# Designing an antibody Fv against a Bacteroides DUF4248 domain-containing protein

Target sequence: MITTTEEPAFLIRSYGKGELAALYLPHLHPRSALASFNDWIGRFPGLGTALQQAGLAANARRYTPAQVKLIVGALGEP

Starting Fv, numbered sequentially along each chain: VH: QVQLVQSGAEVKKPGASVKVSCKASGYDFDDDYFHWVRQAPGQGLEWMGEIFPEDGTTNYNEKFKSRVTMTRDTSTSTVYMELSSLRSEDTAVYYCARDPLTTNSVLWGQGTTVTVSS VL: DIQMTQSPSSLSASVGDRVTITCRASQGIDSFLAWYQQKPGKAPKLLIYSASSLETGVPSRFSGSGSGTDFTFTISSLQPEDIATYYCQQRYSIPLTFGQGTKLEIK

Co-folded model of the target and the binder:
Amino acid sequence: MITTTEEPAFLIRSYGKGELAALYLPHLHPRSALASFNDWIGRFPGLGTALQQAGLAANARRYTPAQVKLIVGALGEP
Amino acid sequence: QVQLVQSGAEVKKPGASVKVSCKASGYDFDDDYFHWVRQAPGQGLEWMGEIFPEDGTTNYNEKFKSRVTMTRDTSTSTVYMELSSLRSEDTAVYYCARDPLTTNSVLWGQGTTVTVSS
Amino acid sequence: DIQMTQSPSSLSASVGDRVTITCRASQGIDSFLAWYQQKPGKAPKLLIYSASSLETGVPSRFSGSGSGTDFTFTISSLQPEDIATYYCQQRYSIPLTFGQGTKLEIK
């Protein structure tokens, strides 16, 4: 789907975990952004389980587009 | 297990450049930052900048930005820091440090002494 | 840049004493603070990350607390091998600045 805004639109696609975290928390150093982002996901009811059911491995370095959609649905767009 | 081994001590004249290497053994480049931190004799730690070896992205402390270049060679798992236009106050021990995005373990190299004297 | 101010700059204490070092940030850094130990002639060693989390293998006598701008590092019972200089470092944003260091000596 193509969206038009005054700012760049967020696209559902595969992202590195650090890459996605930096979009949500752009003022933080990437290592700190990922730590905070993982905490957000862990605290949101049911999100961790939904991601696992969508194929997220414990040591995965990236999210698939389906997993990104789940995250954005829970947390909102960055 | 991962070890960071840095190049040997350097003695330089003012105005010269120095290039310090930091080889990561037992490591495939992942989502890791490599930092460069220096310490002048009897002084504290000073962060100079970082490189993300996967894509070569760098972030420099503005204090050094005009004189520092950080690079990597993925085939040898080595990162480099080059400091140009050396002055006597650049005399220090230069450390590399590996800071993985996915763990909280920060690993440091042994340090490289750079002496700048006329 | 975020400035980190440590107190005290140096201290002497006896084996068994409780030692406290403070670190103040010039702006809020949430809990993105690390504590490092540096022994003479050695590279720094990470002791505490995220203000209060102990790195693997670090003795439990070391602890950290705080958030925002004010942080505390504590050694509950000082040991002879704890002679070192201790640094805080903010990891909130670049440049990743260190405090000026606290030199700890045994009486």

Every structure and effect described here comes from computational prediction, not from measurement.

## The loops around target Leu28 to Ser32

Q: In the starting parent sequence, VH Pro100 makes a backbone hydrogen bond to target Arg31, while VL Phe32 and Tyr92 pack against target Leu28. What does VH P100D with VL F32T/Y92L do?

A: Predicted affinity decreases. No reliable pose emerges, so the new contacts are unknown. Losing both aromatic rings beside Leu28 is one possible cause.

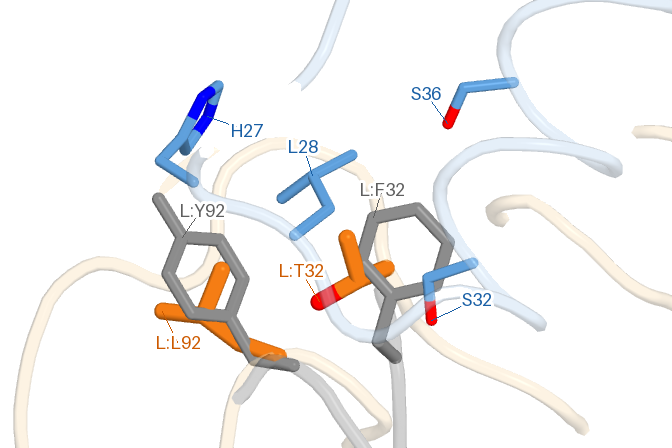
VL Y92L and F32T near target His27, Leu28, Ser32 and Ser36, with old side chains gray, new ones orange and target residues blue. Each close-up shows one of several predicted models, with close polar atoms joined by dashes; the text follows the consensus of the predictions, so the two can differ.

Q: VH Tyr33 rests on target Pro30. What if VH Y33D is combined with VL F32L/Y92L at the Leu28 contact?

A: The design is predicted to bind more weakly, again with an uncertain pose. Leucine stays hydrophobic but lacks a flat face, and aspartate is a poor cover for proline, so any of the lost rings could matter.

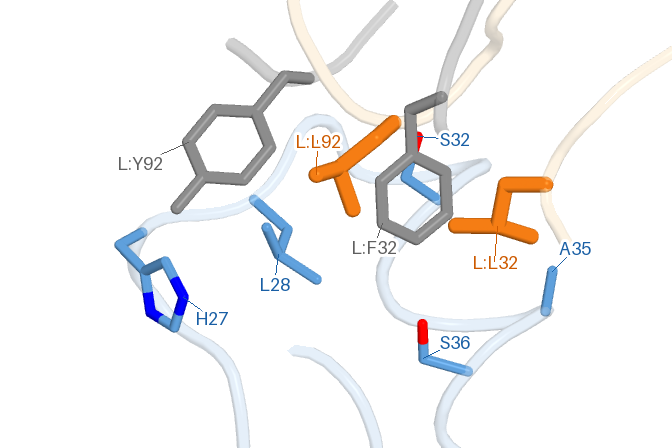
VL Y92L and F32L beside target His27, Leu28 and Ser32.

Q: VH Asp31 forms a salt bridge with target Arg61, VH Leu101 packs on target Arg31, and VL Phe32 touches target Leu28 and Ser32. How does VH D31S/L101D with VL F32K fare?

A: It is computed to be unfavorable, and its placement is unreliable. Removing a salt bridge while putting charges at packing positions may be too disruptive.

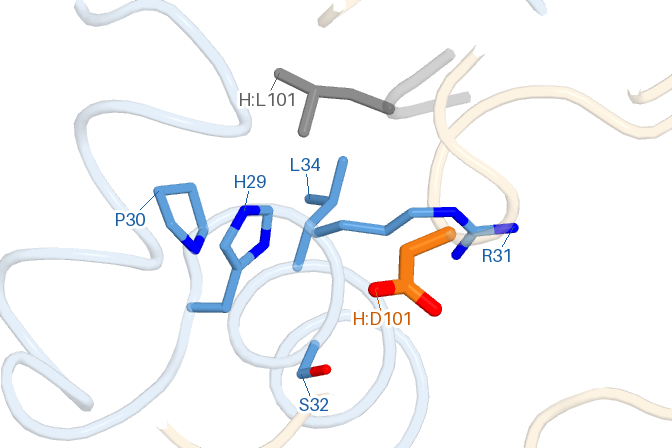
VH L101D, laid onto the parent's pose, near target Pro30, Arg31 and Leu34.

Q: Can histidine replace the rings lying against target Leu28, as in VL F32H/Y92H?

A: This pair is predicted to diminish binding and yields no trustworthy pose. Histidine is smaller and more polar, so it probably covers a leucine less well.

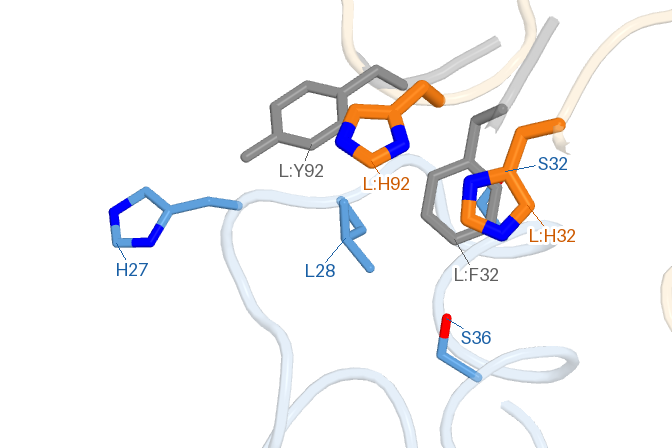
VL Y92H and F32H near target His27, Leu28 and Ser32.

Q: VH Leu101 meets target Arg31 by packing, and VH Thr103 meets it through a backbone hydrogen bond. What about VH L101M/T103Y?

A: The mutations are predicted to be neutral and are not kept. VH Met101 reaches target Pro30 and Leu34 as well as Arg31, with no apparent net gain. VH Tyr103 retains the backbone bond, which likely depends little on the side chain.

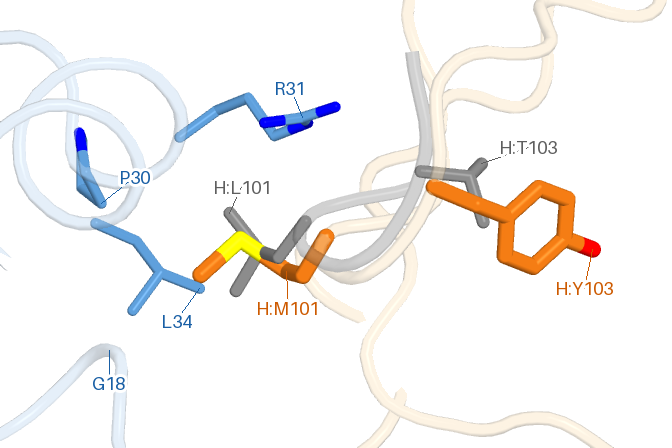
VH L101M and T103Y near target Pro30, Arg31 and Leu34.

Q: VH Asp31 pairs with target Arg61, VL Tyr92 covers target Leu28, and VL Ile94 grazes target His29. What follows from VH D31G with VL Y92F/I94V?

A: Predicted affinity decreases, and no dependable pose is found. The VL mutations are conservative, which makes the missing acid a suspect, though it is not tested alone.

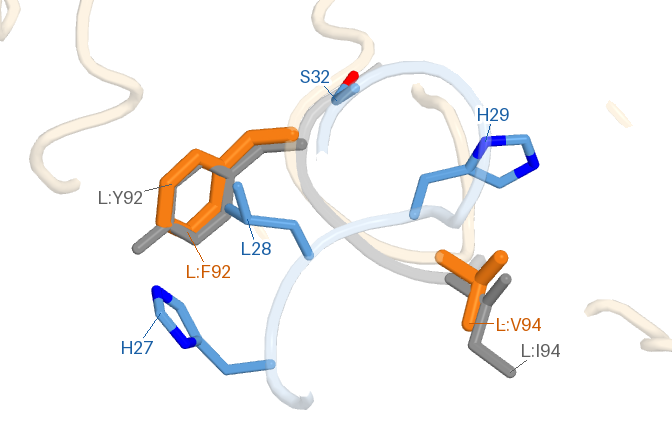
VL Y92F and I94V near target Leu28 and His29.

Q: VH Leu101 lies against target Arg31, and VL Leu96 against target His29. What happens with VH L101F and VL L96G?

A: The combination is predicted to be deleterious, with the pose left in doubt. Glycine may leave a gap beside His29, or phenylalanine may fit poorly.

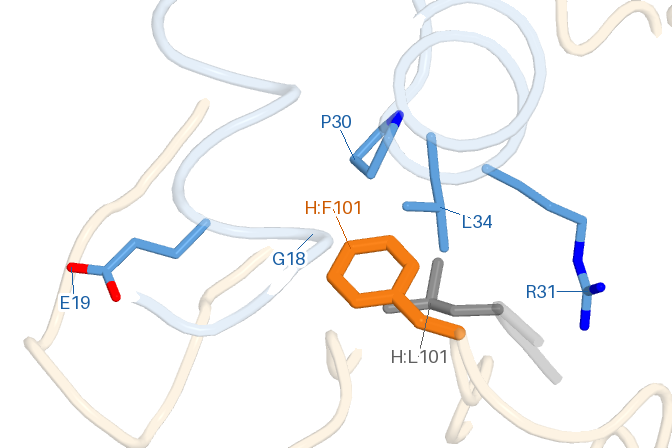
VH L101F near target Pro30, Arg31 and Leu34.

## CDR-H1 and the surrounding loops

Q: VH Asp31 pairs with target Arg61. VL Arg91 makes a backbone hydrogen bond to target Ser32 but sits near the like charge of target Arg31, and VL Ile94 only brushes target His29. What does VH D31E with VL R91V/I94H do?

A: It is predicted to boost binding greatly and becomes the parent sequence. VL Val91 keeps the backbone bond without the repulsion, and VL His94 packs on His29. VH Glu31 contacts Arg61 and forms a salt bridge with target Arg62, while VH Asp32 now pairs with Arg61. Better charge matching is a plausible reason, although no mutation can be credited separately.

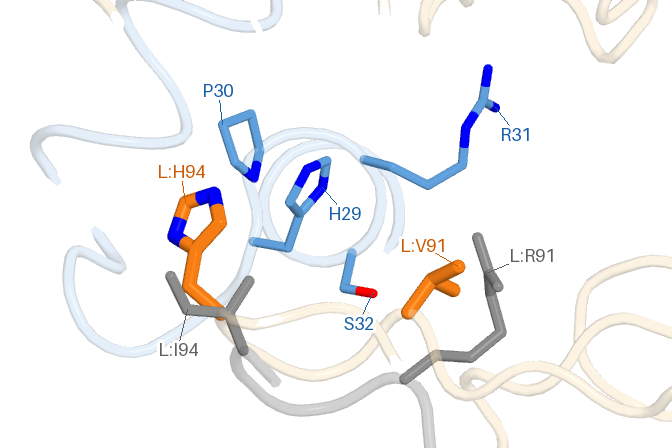
VL R91V and I94H near target His29, Arg31 and Ser32.

Q: VH Tyr27, VH Pro53 and VL Pro95 make no steady contact with the target. Does VH Y27F/P53F with VL P95V matter?

A: Predicted affinity increases, and these mutations are carried forward. The new residues make no steady contact either, so the effect is probably indirect, perhaps through loop shape. VH Glu31 trades its Arg62 salt bridge for contacts with target Gly16 and the Lys17 backbone, and VH Asp30 packs on target Arg61.

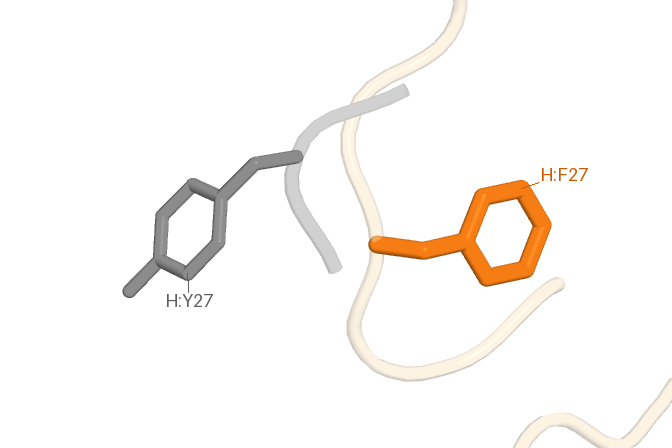
VH Y27F, with no target residue close enough to be drawn.

Q: VH Glu31 now hydrogen-bonds to the target backbone from Lys17 to Glu19, VL His94 bonds to the backbone of target Pro26 and Leu28, and VL Leu96 packs on target His29. How does VH E31Y with VL H94N/L96Q compare?

A: It is predicted to bind more weakly. VH Tyr31 contacts target Arg61 and Arg62 instead, and both new VL residues make only glancing contact. The lost backbone bonds may be the cost: Gly18 and Glu19 lie at the start of a helix, where free NH groups suit a carboxylate.

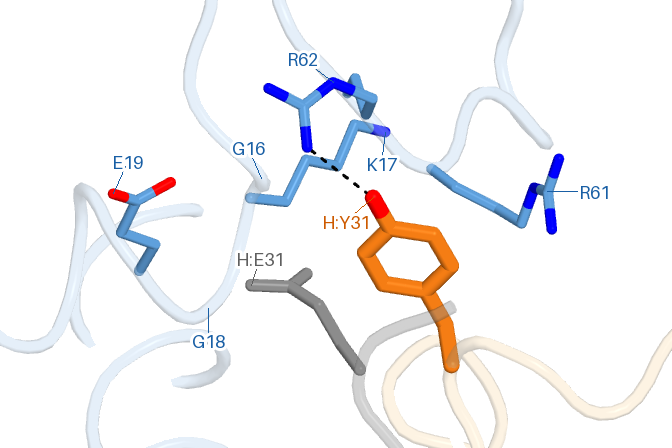
VH E31Y among target Gly16 to Glu19, Arg61 and Arg62.

Q: VH Asp30 packs on target Arg61 and forms a salt bridge with Arg62, while VL Ser93 skims target His29. What about VH D30N with VL S93H?

A: Predicted affinity decreases sharply. VH Asn30 has no steady contact, and VL His93 only grazes target His27 and His29. VH Glu31 also loses its hold on target Gly16 to Gly18, which may matter more than the missing charge. Either mutation could be responsible.

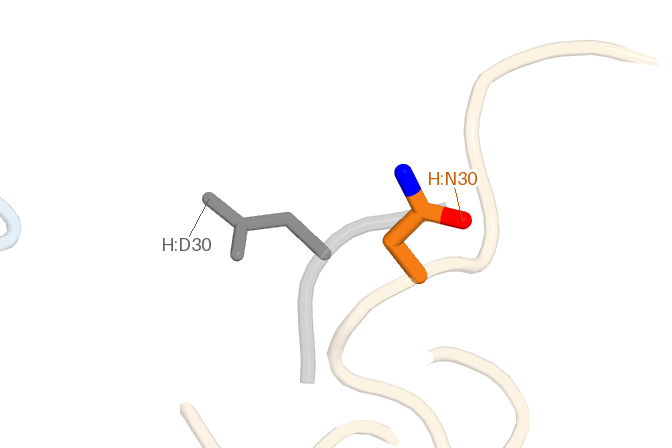
VH D30N, with the old binder laid onto the new pose and no target residue close enough to be drawn.

Q: VH Asp30 still engages target Arg61 and Arg62, and VH Phe52 has no steady target contact. What does VH D30V/F52K do?

A: It is computed to be favorable and becomes the parent sequence. VH Val30 hardly touches the arginines, and VH Lys52 has no steady partner. Elsewhere, VH Pro100 moves its backbone bond from target Arg31 to Arg61, and VH Thr102 packs on target Lys17. The contacts do not clearly explain the gain, but the salt bridge at position 30 appears dispensable.

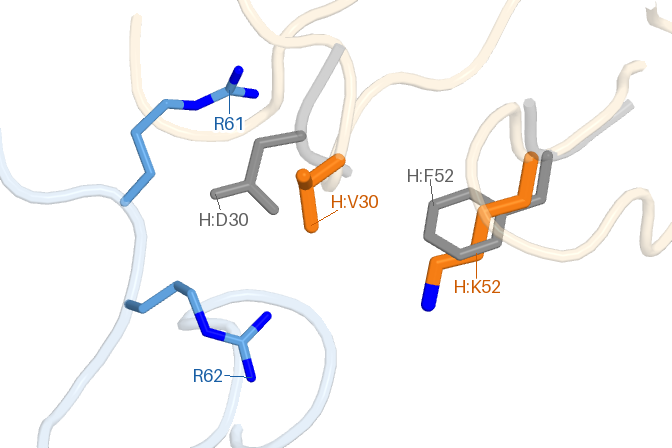
VH D30V and F52K with target Arg61 and Arg62.

## CDR-H3 and CDR-L3 around target His29 and Arg31

Q: VH Pro100 bonds to target Arg61, VH Asn104 hydrogen-bonds to target Arg31, and VL Val91 packs on Arg31. What results from VH P100I/N104L with VL V91L?

A: The design is predicted to be deleterious. VL Leu91 keeps the same contacts, and VH Leu104 meets Arg31 through packing and a backbone bond. However, VH Ile100 only brushes Arg61, and VH Leu101 and Thr103 lose their backbone bonds to Arg31, suggesting a disturbed CDR-H3 loop.

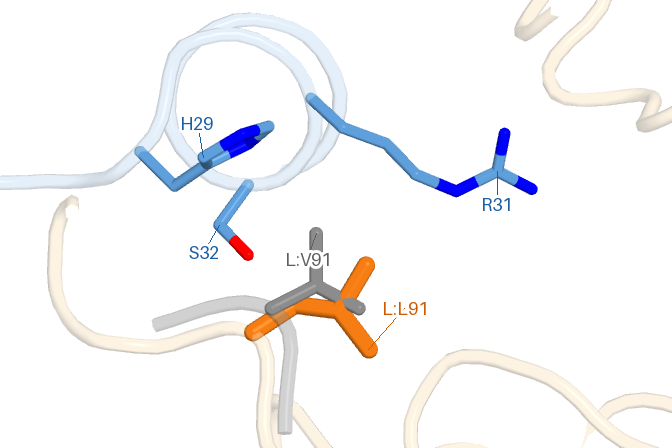
VL V91L near target His29, Arg31 and Ser32.

Q: Target His29 has a hydrogen bond with VH Glu50, a backbone bond with VL Tyr92 and packing from VL Leu96. How does VH E50W with VL Y92F/L96Q fare?

A: It is predicted to bind far more weakly. VL Phe92 preserves the tyrosine's contacts and VL Gln96 hydrogen-bonds to His29, but VH Trp50 packs on target Pro30 instead. VH Thr102 also loses its packing on target Lys17 and Arg61. Replacing the histidine's acidic partner with a bulky ring may unseat the interface.

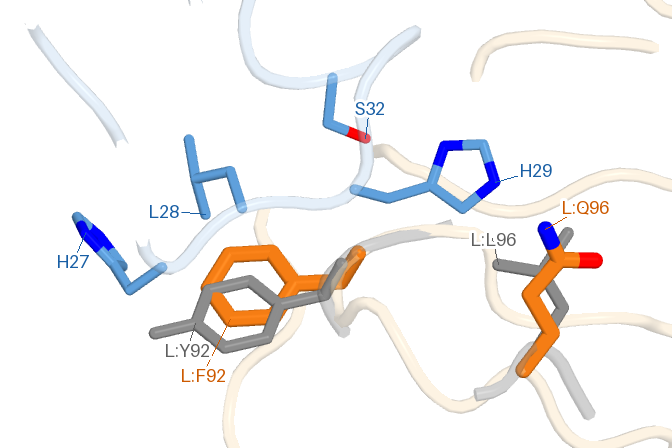
VL Y92F and L96Q near target Leu28 and His29.

Q: VH Pro100 bonds to target Arg61, VH Leu101 packs on target Pro30 and Arg31 with a backbone bond to the latter, and VL Leu96 touches target His29. What about VH P100F/L101I with VL L96R?

A: This set is predicted to diminish binding severely. The backbone bond at VH Phe100 goes to Arg31, while VH Ile101 keeps its packing but loses its bond. VL Arg96 gives up His29 and brings a positive charge near Arg31, a likely source of repulsion.

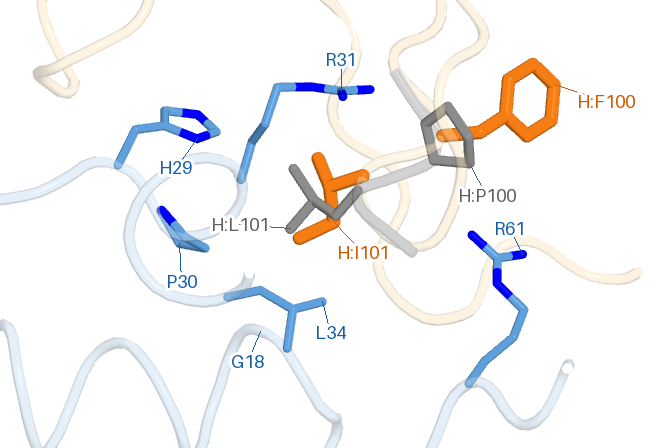
VH L101I and P100F near target Pro30, Arg31 and Arg61.

Q: VH Asp99 forms a salt bridge with target Arg31, and VH Leu101 packs on Pro30 and Arg31. What if the acid changes place, as in VH D99Y/L101E?

A: The change is computed to be highly unfavorable. VH Tyr99 merely packs on Arg31, and VH Glu101 contacts target Gly18 without replacing the salt bridge. VH Glu31 shifts from target Gly16 and Gly18 to Arg61 and Arg62. Arg31 seems to need a well-placed acid, hydrophobic cover, or both.

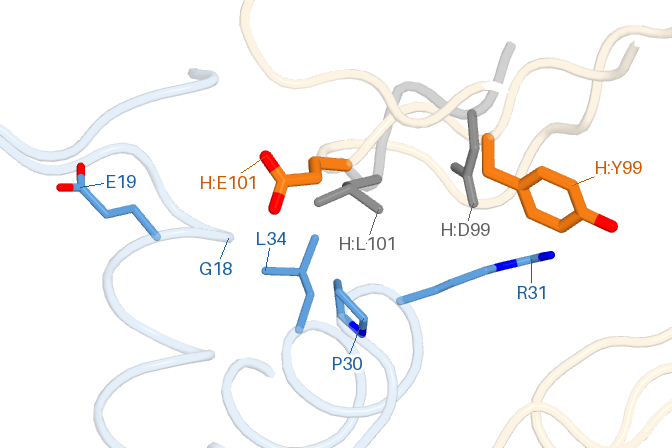
VH L101E and D99Y near target Gly18, Pro30 and Arg31.

Q: VH Phe29 grazes target Arg61, VL Val91 contacts target Arg31 and Ser32, and VL Leu96 packs on target His29. What does VH F29D with VL V91F/L96V do?

A: Predicted affinity decreases. VH Asp29 gains a salt bridge with Arg61 and VL Phe91 retains its contacts, but VL Val96 scarcely reaches His29 and VL Phe32 leaves target Leu28. The lost packing may outweigh the new charge pair.

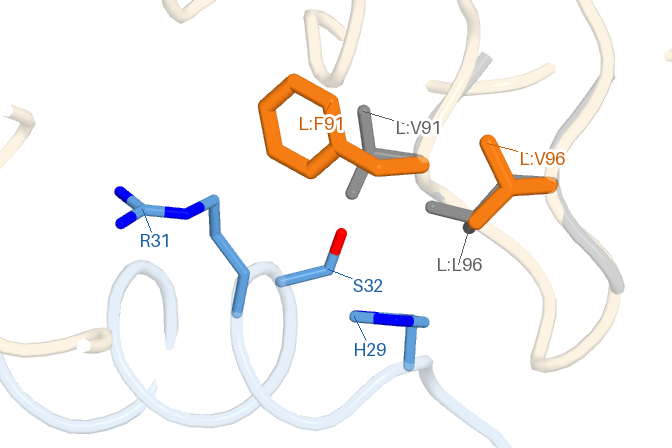
VL V91F and L96V near target His29, Arg31 and Ser32.

## The whole interface

The best design carries VH Y27F/D30V/D31E/F52K/P53F and VL R91V/I94H/P95V. It has a confidently modelled interface and is predicted to bind far more tightly than the starting Fv.

Final sequence: VH: QVQLVQSGAEVKKPGASVKVSCKASGFDFVEDYFHWVRQAPGQGLEWMGEIKFEDGTTNYNEKFKSRVTMTRDTSTSTVYMELSSLRSEDTAVYYCARDPLTTNSVLWGQGTTVTVSS VL: DIQMTQSPSSLSASVGDRVTITCRASQGIDSFLAWYQQKPGKAPKLLIYSASSLETGVPSRFSGSGSGTDFTFTISSLQPEDIATYYCQQVYSHVLTFGQGTKLEIK

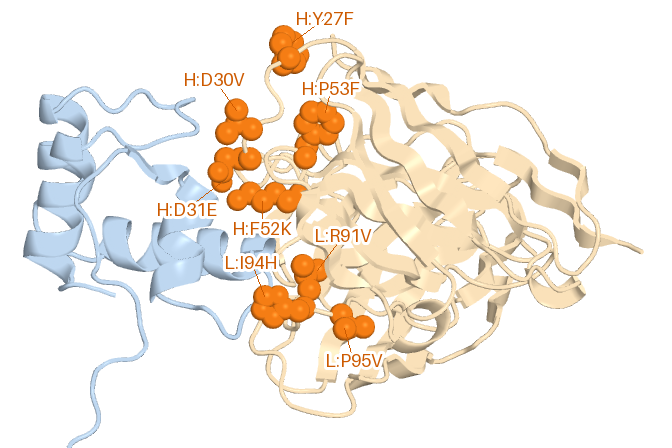
The final complex, with the target pale blue, the binder pale orange and side chains that differ from the start as orange spheres.

Because the mutations come in groups, the preferences at single positions remain inferences. Around target Arg31, the predictions favor an acid at VH 99, a hydrogen-bonding asparagine at VH 104, and backbone bonds from VH 101 and 103. They also favor a flexible hydrophobic side chain such as leucine or methionine at VH 101, and a small nonpolar one at VL 91.

Along target Leu28 to Pro30, they favor aromatic rings at VL Phe32, VL Tyr92 and VH Tyr33, with VL His94 bonding to the target backbone. Target His29 appears best served by VH Glu50 and VL Leu96. Nearby in the complex, VH Glu31 meets the backbone of target Gly18 and Glu19, while VH Asp32, Pro100 and Thr102 hold target Arg61.

The predictions argue against positive charge near target Arg31, against shrinking or charging the packing residues, and against adding acids at the expense of existing contacts simply because the target presents arginines.